# Design review: a minibinder against a Clostridiaceae nucleotidase

The target is a nucleotidase from Clostridiaceae.

Target sequence: MRLNICVDIDGTITDPYYWLKDINEYFKSDLKPEGLVKFDVCRVLNIPEEDYDVFYDLKGEQIHRECVPRPYASEVIKELSKQHNIYFVTARPEKYREVSQRWLDDNGFIGKLFMVGGHDKVGQAKELNCDYFIEDRYRNAVKLAQSGINVFLIDTNYNRYPLIENMKRVNDWMDIKREFDKVENIAS

Starting binder sequence: GKSPSQRVIEYGASKIAKVESVEELFAVLKELAGIIGKYLDPEEREKVNDFVFEVIEDGDDSGFIN

The two are predicted to dock like this:
């Protein structure tokens, strides 16, 4: 059985806290992973959105170039790609396509890259006939699950909210591998 | 009359005003997002979702910050 697996990039295949060092240096803050209990850093640090936009314009390409993969992400995805279609679906702005593709290649991530920008990911997932979507952001996971797509929500400090139908929390990429082992055994 | 999303939001706000624990709050959020969402068209669902996300203070959708 061949599945269509959609995979978010930031926070899902990357370390969800990697950029905190860059944020802390720029904003003269001391944010730690334990303090990132909301997705929106602007709310956590009480800074204007336009100040964050300037930071991202200055540092975004470097951060995307140097971000750190989550443990086992590329290995599990490589194994899944032998039987399944892998699609990376990211909200990163289009101007970061080249650095994002290079990062995927350099870190051994096998799959096709889709940049959706500021649009919600449901439309792209439906166009790809997505069977499973792996996400770290709760609001994206809710919208995908409500549309009938199976969602694996990878646990982070900023997404510990109630699960709904079609949504399952996973702890890490080895947990994701075990979930797909179950899916493949049921189908066989 | 009131729209379907307005009725759902008023219902949710009324329930949230009475919660006394995180568990009770999460049960309300799960009802709004997980059950009622099935019965709303996409535009009304988005309004209810925005209410749910504001209650949990998930912030705007900047996309980069994870």
């Amino acid at each position: 059985m061949r599945l269509n697996i959609c995979v978010d990039i930031d926070g899902t295949i990357t370390d969800p806290y990697y950029w905190l060092k860059d944020i802390n240096e720029y904003f003269k803050s001391d944010l730690k992973p334990e303090g990132l209990v909301k997705f929106d850093v602007c709310r956590v640090l009480n800074i204007p959105e336009e100040d964050y936009d300037v930071f991202y314009d200055l540092k975004g390409e470097q951060i995307h170039r140097e971000c750190v993969p989550r443990p086992y992400a590329s290995e599990v995805i490589k194994e899944l790609s032998k039987q399944h279609n892998i699609y990376f679906v990211t909200a990163r702005p289009e101007k970061y396509r080249e650095v994002s593709q290079r990062w995927l290649d350099d870190n051994g991530f096998i799959g096709k890259l889709f940049m959706v920008g500021g649009h919600d990911k449901v439309g792209q997932a439906k166009e790809l006939n997505c069977d499973y979507f792996i996400e770290d952001r709760y609001r994206n996971a809710v919208k995908l699950a409500q549309s009938g797509i199976n969602v694996f929500l990878i646990d982070t400090n900023y997404n510990r909210y109630p699960l709904i139908e079609n949504m399952k929390r996973v702890n890490d990429w080895m947990d994701i591998k075990r979930e797909f082992d179950k899916v493949e055994n049921i189908a066989s | 009359g009131k729209s379907p999303s307005q009725r759902v939001i008023e219902y949710g706000a009324s329930k949230i005003a009475k919660v006394e624990s995180v568990e009770e709050l999460f049960a309300v959020l799960k009802e709004l997002a997980g059950i009622i969402g099935k019965y709303l068209d996409p535009e009304e669902r988005e309004k209810v979702n925005d209410f749910v996300f504001e209650v949990i203070e998930d912030g705007d959708d900047s996309g980069f910050i994870n």

All structures and outcomes here are computed predictions, and none has been tested by experiment.

## Helix 3 and the end of helix 2

Trial 1 makes F53L and D58E in helix 3 of the starting binder. F53 rests against target Y138, R139 and V142, while D58 only grazes target F39, R137 and R139. The pair is a large predicted loss for binding, and the starting binder remains the working design. The variant cannot be placed reliably on the target. Leucine may fill the space of the aromatic ring poorly, but this trial does not separate the mutations.

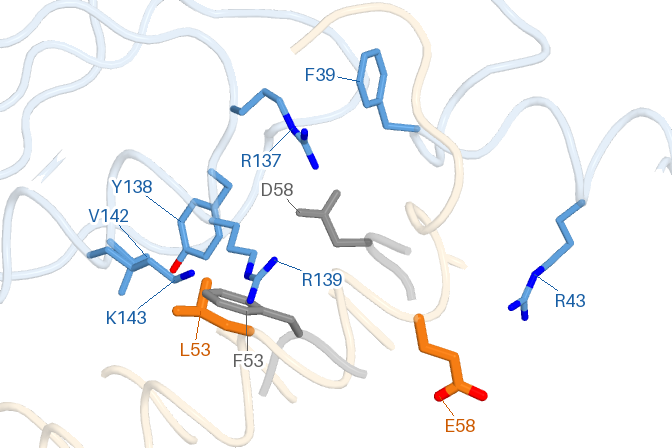
F53L and D58E with target F39, R43, R137, Y138, R139, V142 and K143, with old side chains in gray, new ones in orange and target residues in blue. Each close-up shows one of several predicted models, with close polar atoms joined by dashes; the discussion ignores those that don't recur across predictions.

Trial 2, D61E, lengthens a helix 3 acid that forms a salt bridge with target R137. In this variant, predicted recognition of the target is about the same, and the mutation is not kept. E61 finds no stable partner and the pose shifts. Binder E57 trades its salt bridge and packing with target K38 for a backbone hydrogen bond, and moves against target R43 and near D40. The R137 bridge appears replaceable.

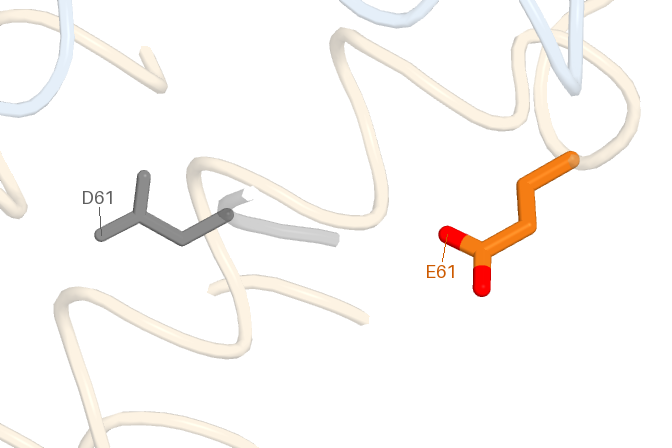
D61E, with the old binder laid onto the new pose and no target residue close enough to draw.

Trial 3 combines I36A in helix 2 with D60N in helix 3. I36 has no lasting contact with the target, and D60 just brushes target R139. The variant is predicted to outperform the working design, and both mutations are carried forward. N60 lies against target K38 and hydrogen bonds to target Y161, while A36 lightly touches target Q146. Binder E57 gains contact with target R43, and the binder's own K38 loses its salt bridge to target E165. The amide's new contacts are a plausible cause, though neither mutation is tested alone.

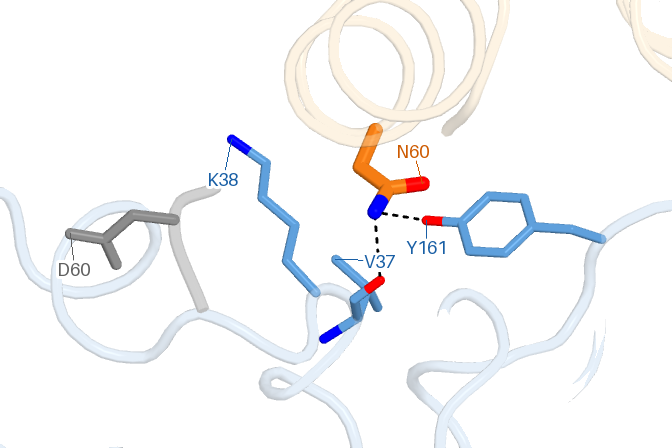
D60N with target V37, K38 and Y161, the old binder laid onto the new pose.

Trial 4 makes D58E alone, at a point where binder D58 forms a salt bridge with target R43. Relative to the working design, it is predicted to be highly beneficial for binding, and it is kept. E58 itself holds no steady contact. The pose shifts, binder E57 gains a salt bridge to target R139, and binder E54 loses its bridge to target R43. The benefit may come from this repositioning, although the contacts do not explain its size. The result also points to F53L as the likelier problem in trial 1, with the caution that the background differs.

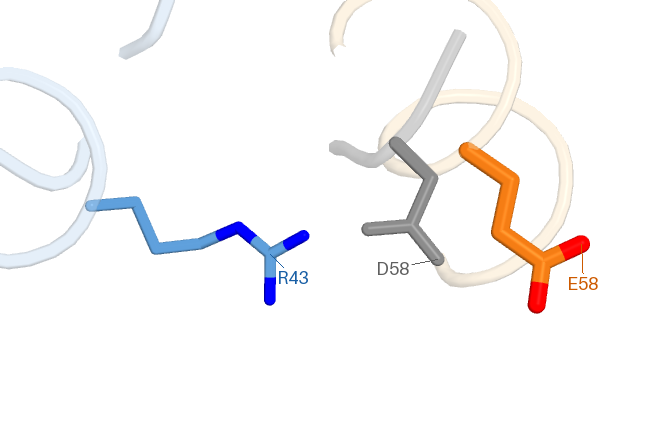
D58E with target R43.

## The faces toward target Q146 and P162

Trial 5, G37S, adds a side chain to a helix 2 glycine that lies at the edge of contact with target Q146. The variant is expected to be far less able to bind, so glycine stays. S37 presses against Q146, and binder K30 loses contact with target P162. Even a small side chain may hinder the helix's close approach, or the backbone may need glycine's flexibility.

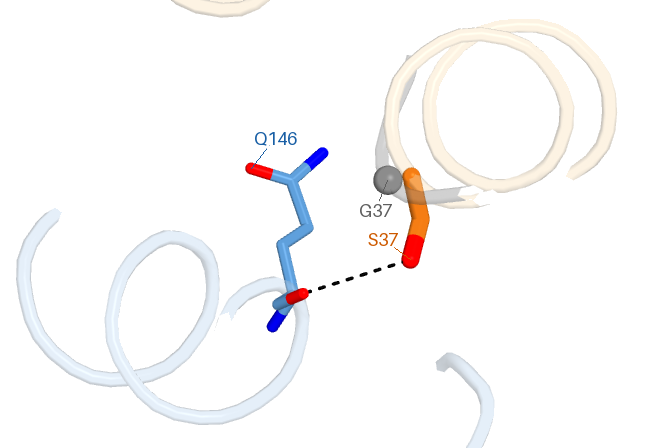
G37S with target Q146.

Trial 6, F26Q, replaces a helix 2 ring that lies against target Y161 and P162. It is a large loss for computed binding and is dropped. Q26 still touches P162 and hydrogen bonds to the backbone of target R160, but no longer meets Y161. The pose shifts: binder E57 gives up its bridge to target R139 and contacts target K38, while binder E54 pairs again with target R43. Tyrosine and proline offer broad surfaces to an aromatic ring, and a hydrogen bond probably cannot make up for that fit.

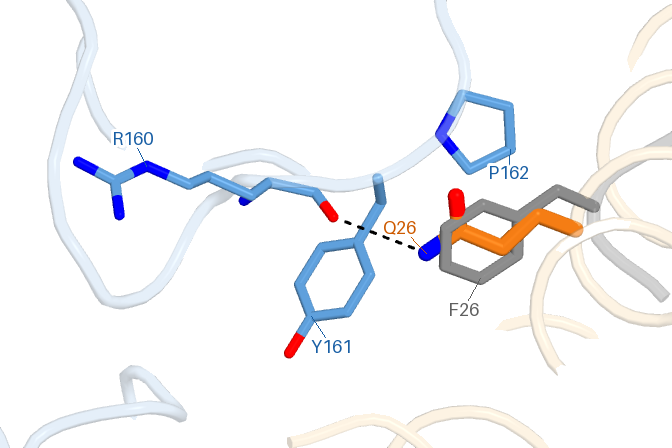
F26Q with target R160, Y161 and P162.

Trial 7, R45L, removes the charge from a helix 3 residue that leans on target Q146. Modelled recognition of the target is intact, and the working design keeps R45. L45 also leans on Q146, while binder K30 loses target P162. Nonpolar contact seems sufficient at this position. Because the K30 contact goes without apparent cost, its loss is unlikely to explain the G37S result.

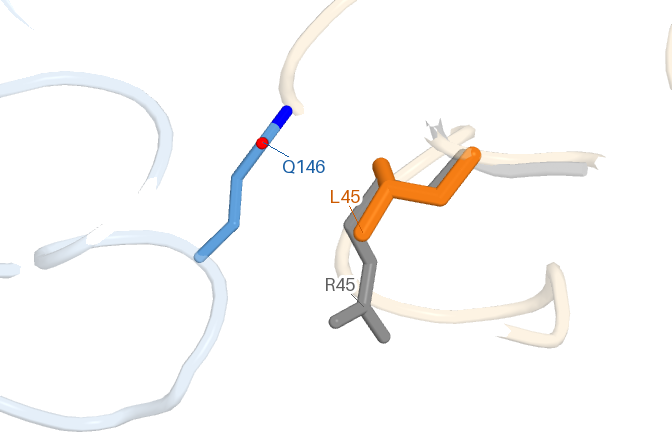
R45L with target Q146.

Trial 8, R45K, changes the same neighbor of target Q146 while preserving its charge. The variant is predicted to underperform the working design and is set aside. K45 still touches Q146, so the contacts do not explain the decline. Since leucine is tolerated, shape may count for more than charge, with the slender lysine offering a poorer surface than either a branched or a flat-ended side chain.

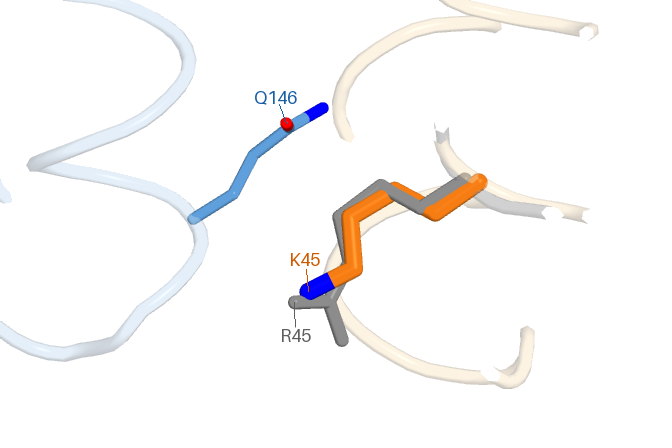
R45K with target Q146.

Trial 9, G37D, puts an acid in place of the binder glycine that skims target Q146. It is expected to be strongly detrimental to binding relative to the working design, and is not kept. No dependable pose emerges. Both neutral serine and charged aspartate fare badly, which suggests limited room or a backbone preference more than a problem of charge alone.

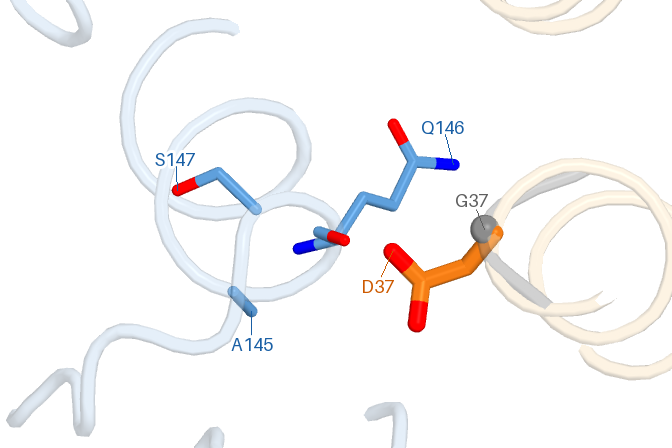
G37D with target A145, Q146 and S147, the variant laid onto the earlier design's pose.

## The surface around target Y138, V142 and Y161

Trial 10 pairs I56V and N60I in helix 3. I56 sits against target Y138 and Y161, while N60 touches target K38 and hydrogen bonds to Y161. The pair is predicted to leave the binder much less able to bind, and neither mutation is retained. V56 now meets target Y161 and P162, and I60 meets target V37. Binder F53 loses target Y138 and V142, binder K30 moves from target P162 to I164, and binder L29 and E46 reach target P162 and K143, respectively. The missing hydrogen bond and the disturbed packing could both contribute, and neither mutation can be singled out.

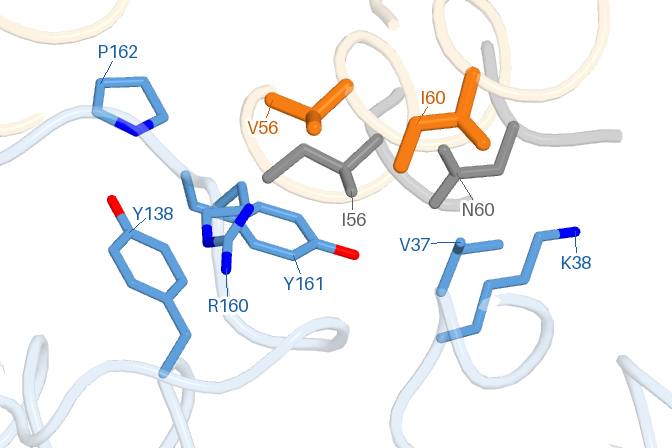
I56V and N60I with target V37, K38, Y138, R160, Y161 and P162.

Trial 11, F53E, substitutes an acid for the binder ring lying on target Y138, R139 and V142. It is a severe loss for predicted binding, and F53 stays. The variant has no trustworthy pose. Although glutamate could in principle pair with R139, this spot seems to need a large nonpolar surface, and burying a carboxylate is costly. That reading also fits the poor showing of the variant containing F53L.

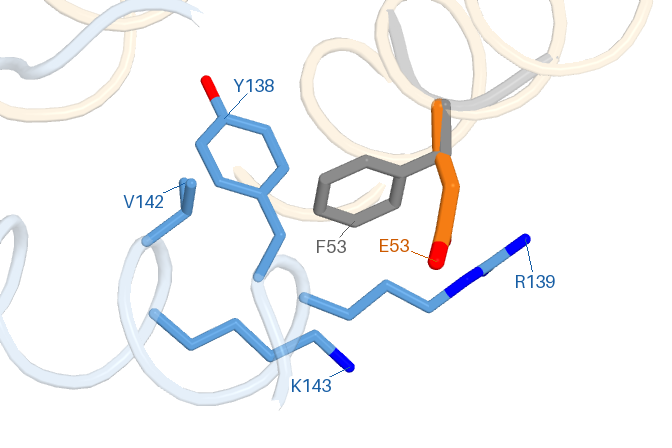
F53E with target Y138, R139, V142 and K143, the variant laid onto the earlier design's pose.

Trial 12 combines N60G with I65V in the binder's terminal loop. N60 contacts target K38 and hydrogen bonds to target Y161, which I65 only brushes. Computed recognition of the target is far poorer, and the pair is dropped. In a shifted pose, G60 makes a backbone hydrogen bond to target R137 and V65 reaches target A91 and R92. Binder E57 exchanges its bridges to target R43 and R139 for one to target K38, which binder D61 loses, and binder E54 pairs with R43. Both variants that replace N60 fare badly, suggesting that its amide matters, but each carries another mutation.

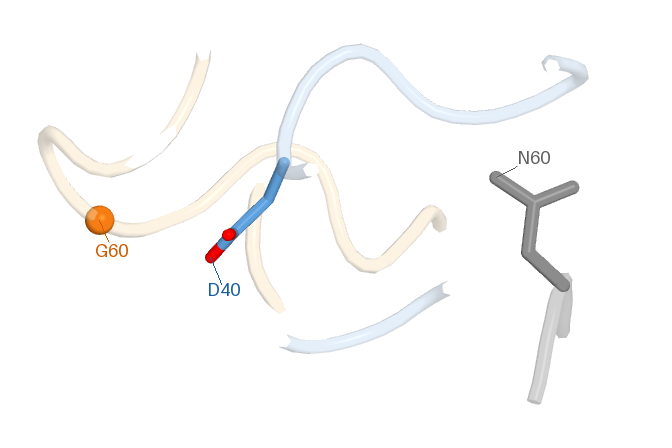
N60G with target D40, the old binder laid onto the new pose.

Trial 13, N49M, replaces a helix 3 amide that hydrogen bonds to target Q146. The variant is predicted to fall far short of the working design, so N49 remains. Its placement on the target is too uncertain to read contacts from. Methionine is longer and cannot reproduce the amide's hydrogen bonding, and either difference could be responsible.

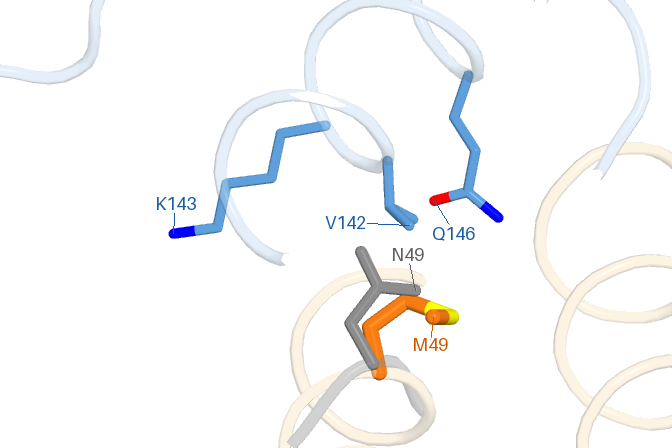
N49M with target V142, K143 and Q146.

Trial 14, A33L, enlarges a helix 2 residue whose contact is a backbone hydrogen bond to target Q146. It is expected to be beneficial for binding, and it joins the working design. L33 preserves that bond and reaches target V142 and I164. Binder F53 and I56 gain contact with target F39, binder E54 regains its bridge to target R43, and binder K30 loses target P162. Leucine probably covers a nonpolar patch that alanine is too short to reach.

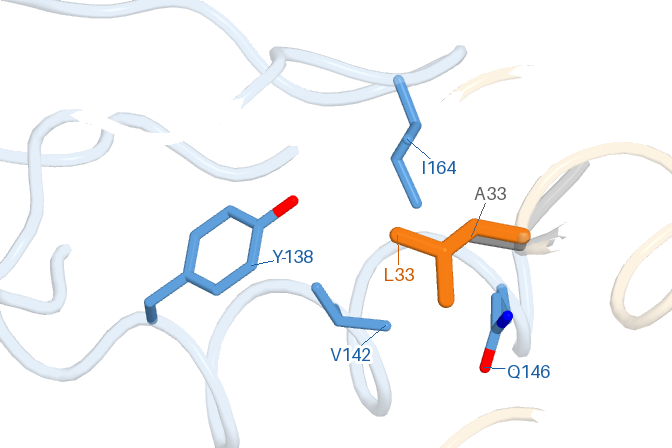
A33L with target Y138, V142, Q146 and I164.

## The charged rim and its neighbors

Trial 15, E57K, reverses a charge in helix 3. E57 lies against target F39 and R43, forms salt bridges with target R43 and R139, and sits near the like-charged target D40. The variant is modelled as less able to bind and is not kept. K57 ends up near the positive R43, and the pose shifts. Binder F53 and I56 lose F39, and binder N66 loses target V37. Binder K30 and L33 gain target P162 and Y138, respectively, and binder D50 bridges to R139. The target's arginines seem to favor an acid here despite the nearby D40.

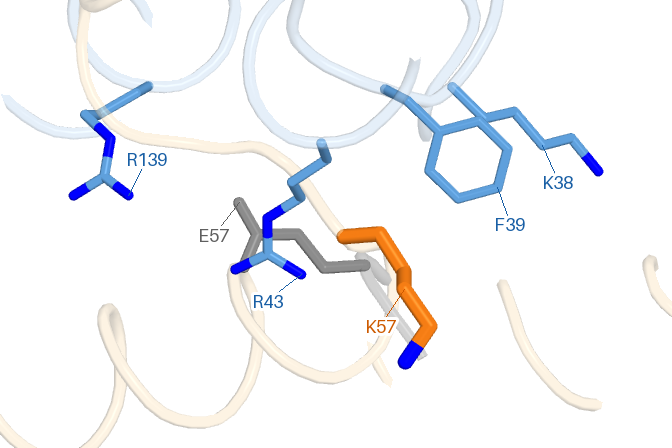
E57K with target K38, F39, R43 and R139.

Trial 16 makes I56Y and D61Y in helix 3. I56 nestles against target F39, Y138 and Y161, and D61 forms salt bridges with target K38 and R43. The variant is predicted to underperform the working design, which stays unchanged. Y56 contacts target Y138, Y161 and P162, while Y61 only grazes Y161. Binder F53 and E57 lose F39, and E57 loses its R43 bridge. Binder K30 gains target P162 and a hydrogen bond to the backbone of target L163, and binder L33 reaches Y138. Lost charge pairing may outweigh the added packing, but the effects of the two mutations cannot be separated.

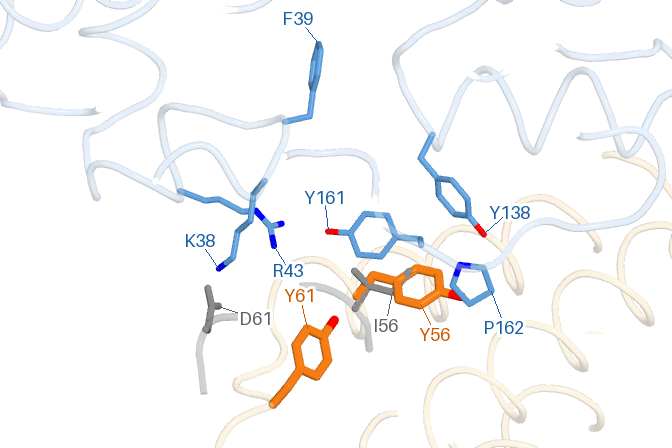
I56Y and D61Y with target K38, F39, R43, Y138, Y161 and P162.

Trial 17, E46K, reverses a helix 3 charge that lies against target K143 and forms a salt bridge with it. Predicted recognition of the target is essentially unchanged, and E46 is retained. K46 has no stable partner, and binder F53, I56 and E57 all lose contact with target F39. Neither the K143 bridge nor the F39 packing appears essential, so loss of F39 is a weak explanation for the previous two outcomes.

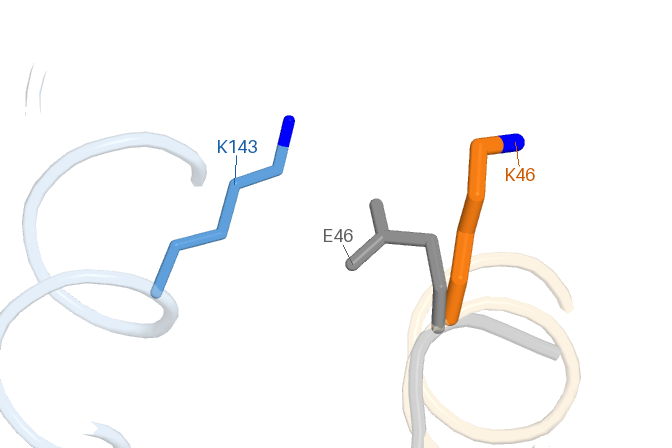
E46K with target K143.

## What this target wants from a binder

The best design overall carries A33L, I36A, D58E and D60N. It is predicted to bind far better than the starting binder, and its interface is modelled with confidence.

Final binder sequence: GKSPSQRVIEYGASKIAKVESVEELFAVLKELLGIAGKYLDPEEREKVNDFVFEVIEEGNDSGFIN

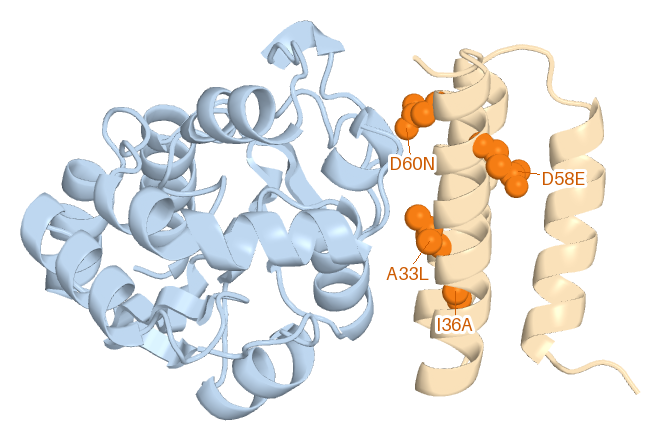
The whole final complex, with the target in pale blue, the binder in pale orange and the side chains that differ from the start as orange spheres.

The predictions favor a nonpolar center. Binder F53 covers target Y138, R139 and V142, and binder F26 covers target Y161 and P162, with an aromatic ring favored at both positions. Branched aliphatic side chains complete the patch: L33 against target V142 and I164, and I56 against target Y138 and Y161, though position 56 is varied only alongside other mutations.

Around that center, they favor amides at binder positions 49 and 60, hydrogen bonding to target Q146 and Y161, with the evidence for N60 resting on paired mutations. Beside Q146, they prefer glycine at binder position 37 and arginine or leucine at 45. Acids at binder positions 54, 57 and 61 complement the target's K38, R43 and R139, with the clearest support for E57. Glutamate is also strongly favored over aspartate at 58, despite having no steady partner.

The changes the predictions advise against are polar replacements for binder F26 or F53, an added side chain at 37, lysine at 45 or 57, and methionine at 49. Some peripheral salt bridges, such as the one from binder E46 to target K143, can be given up at little predicted cost.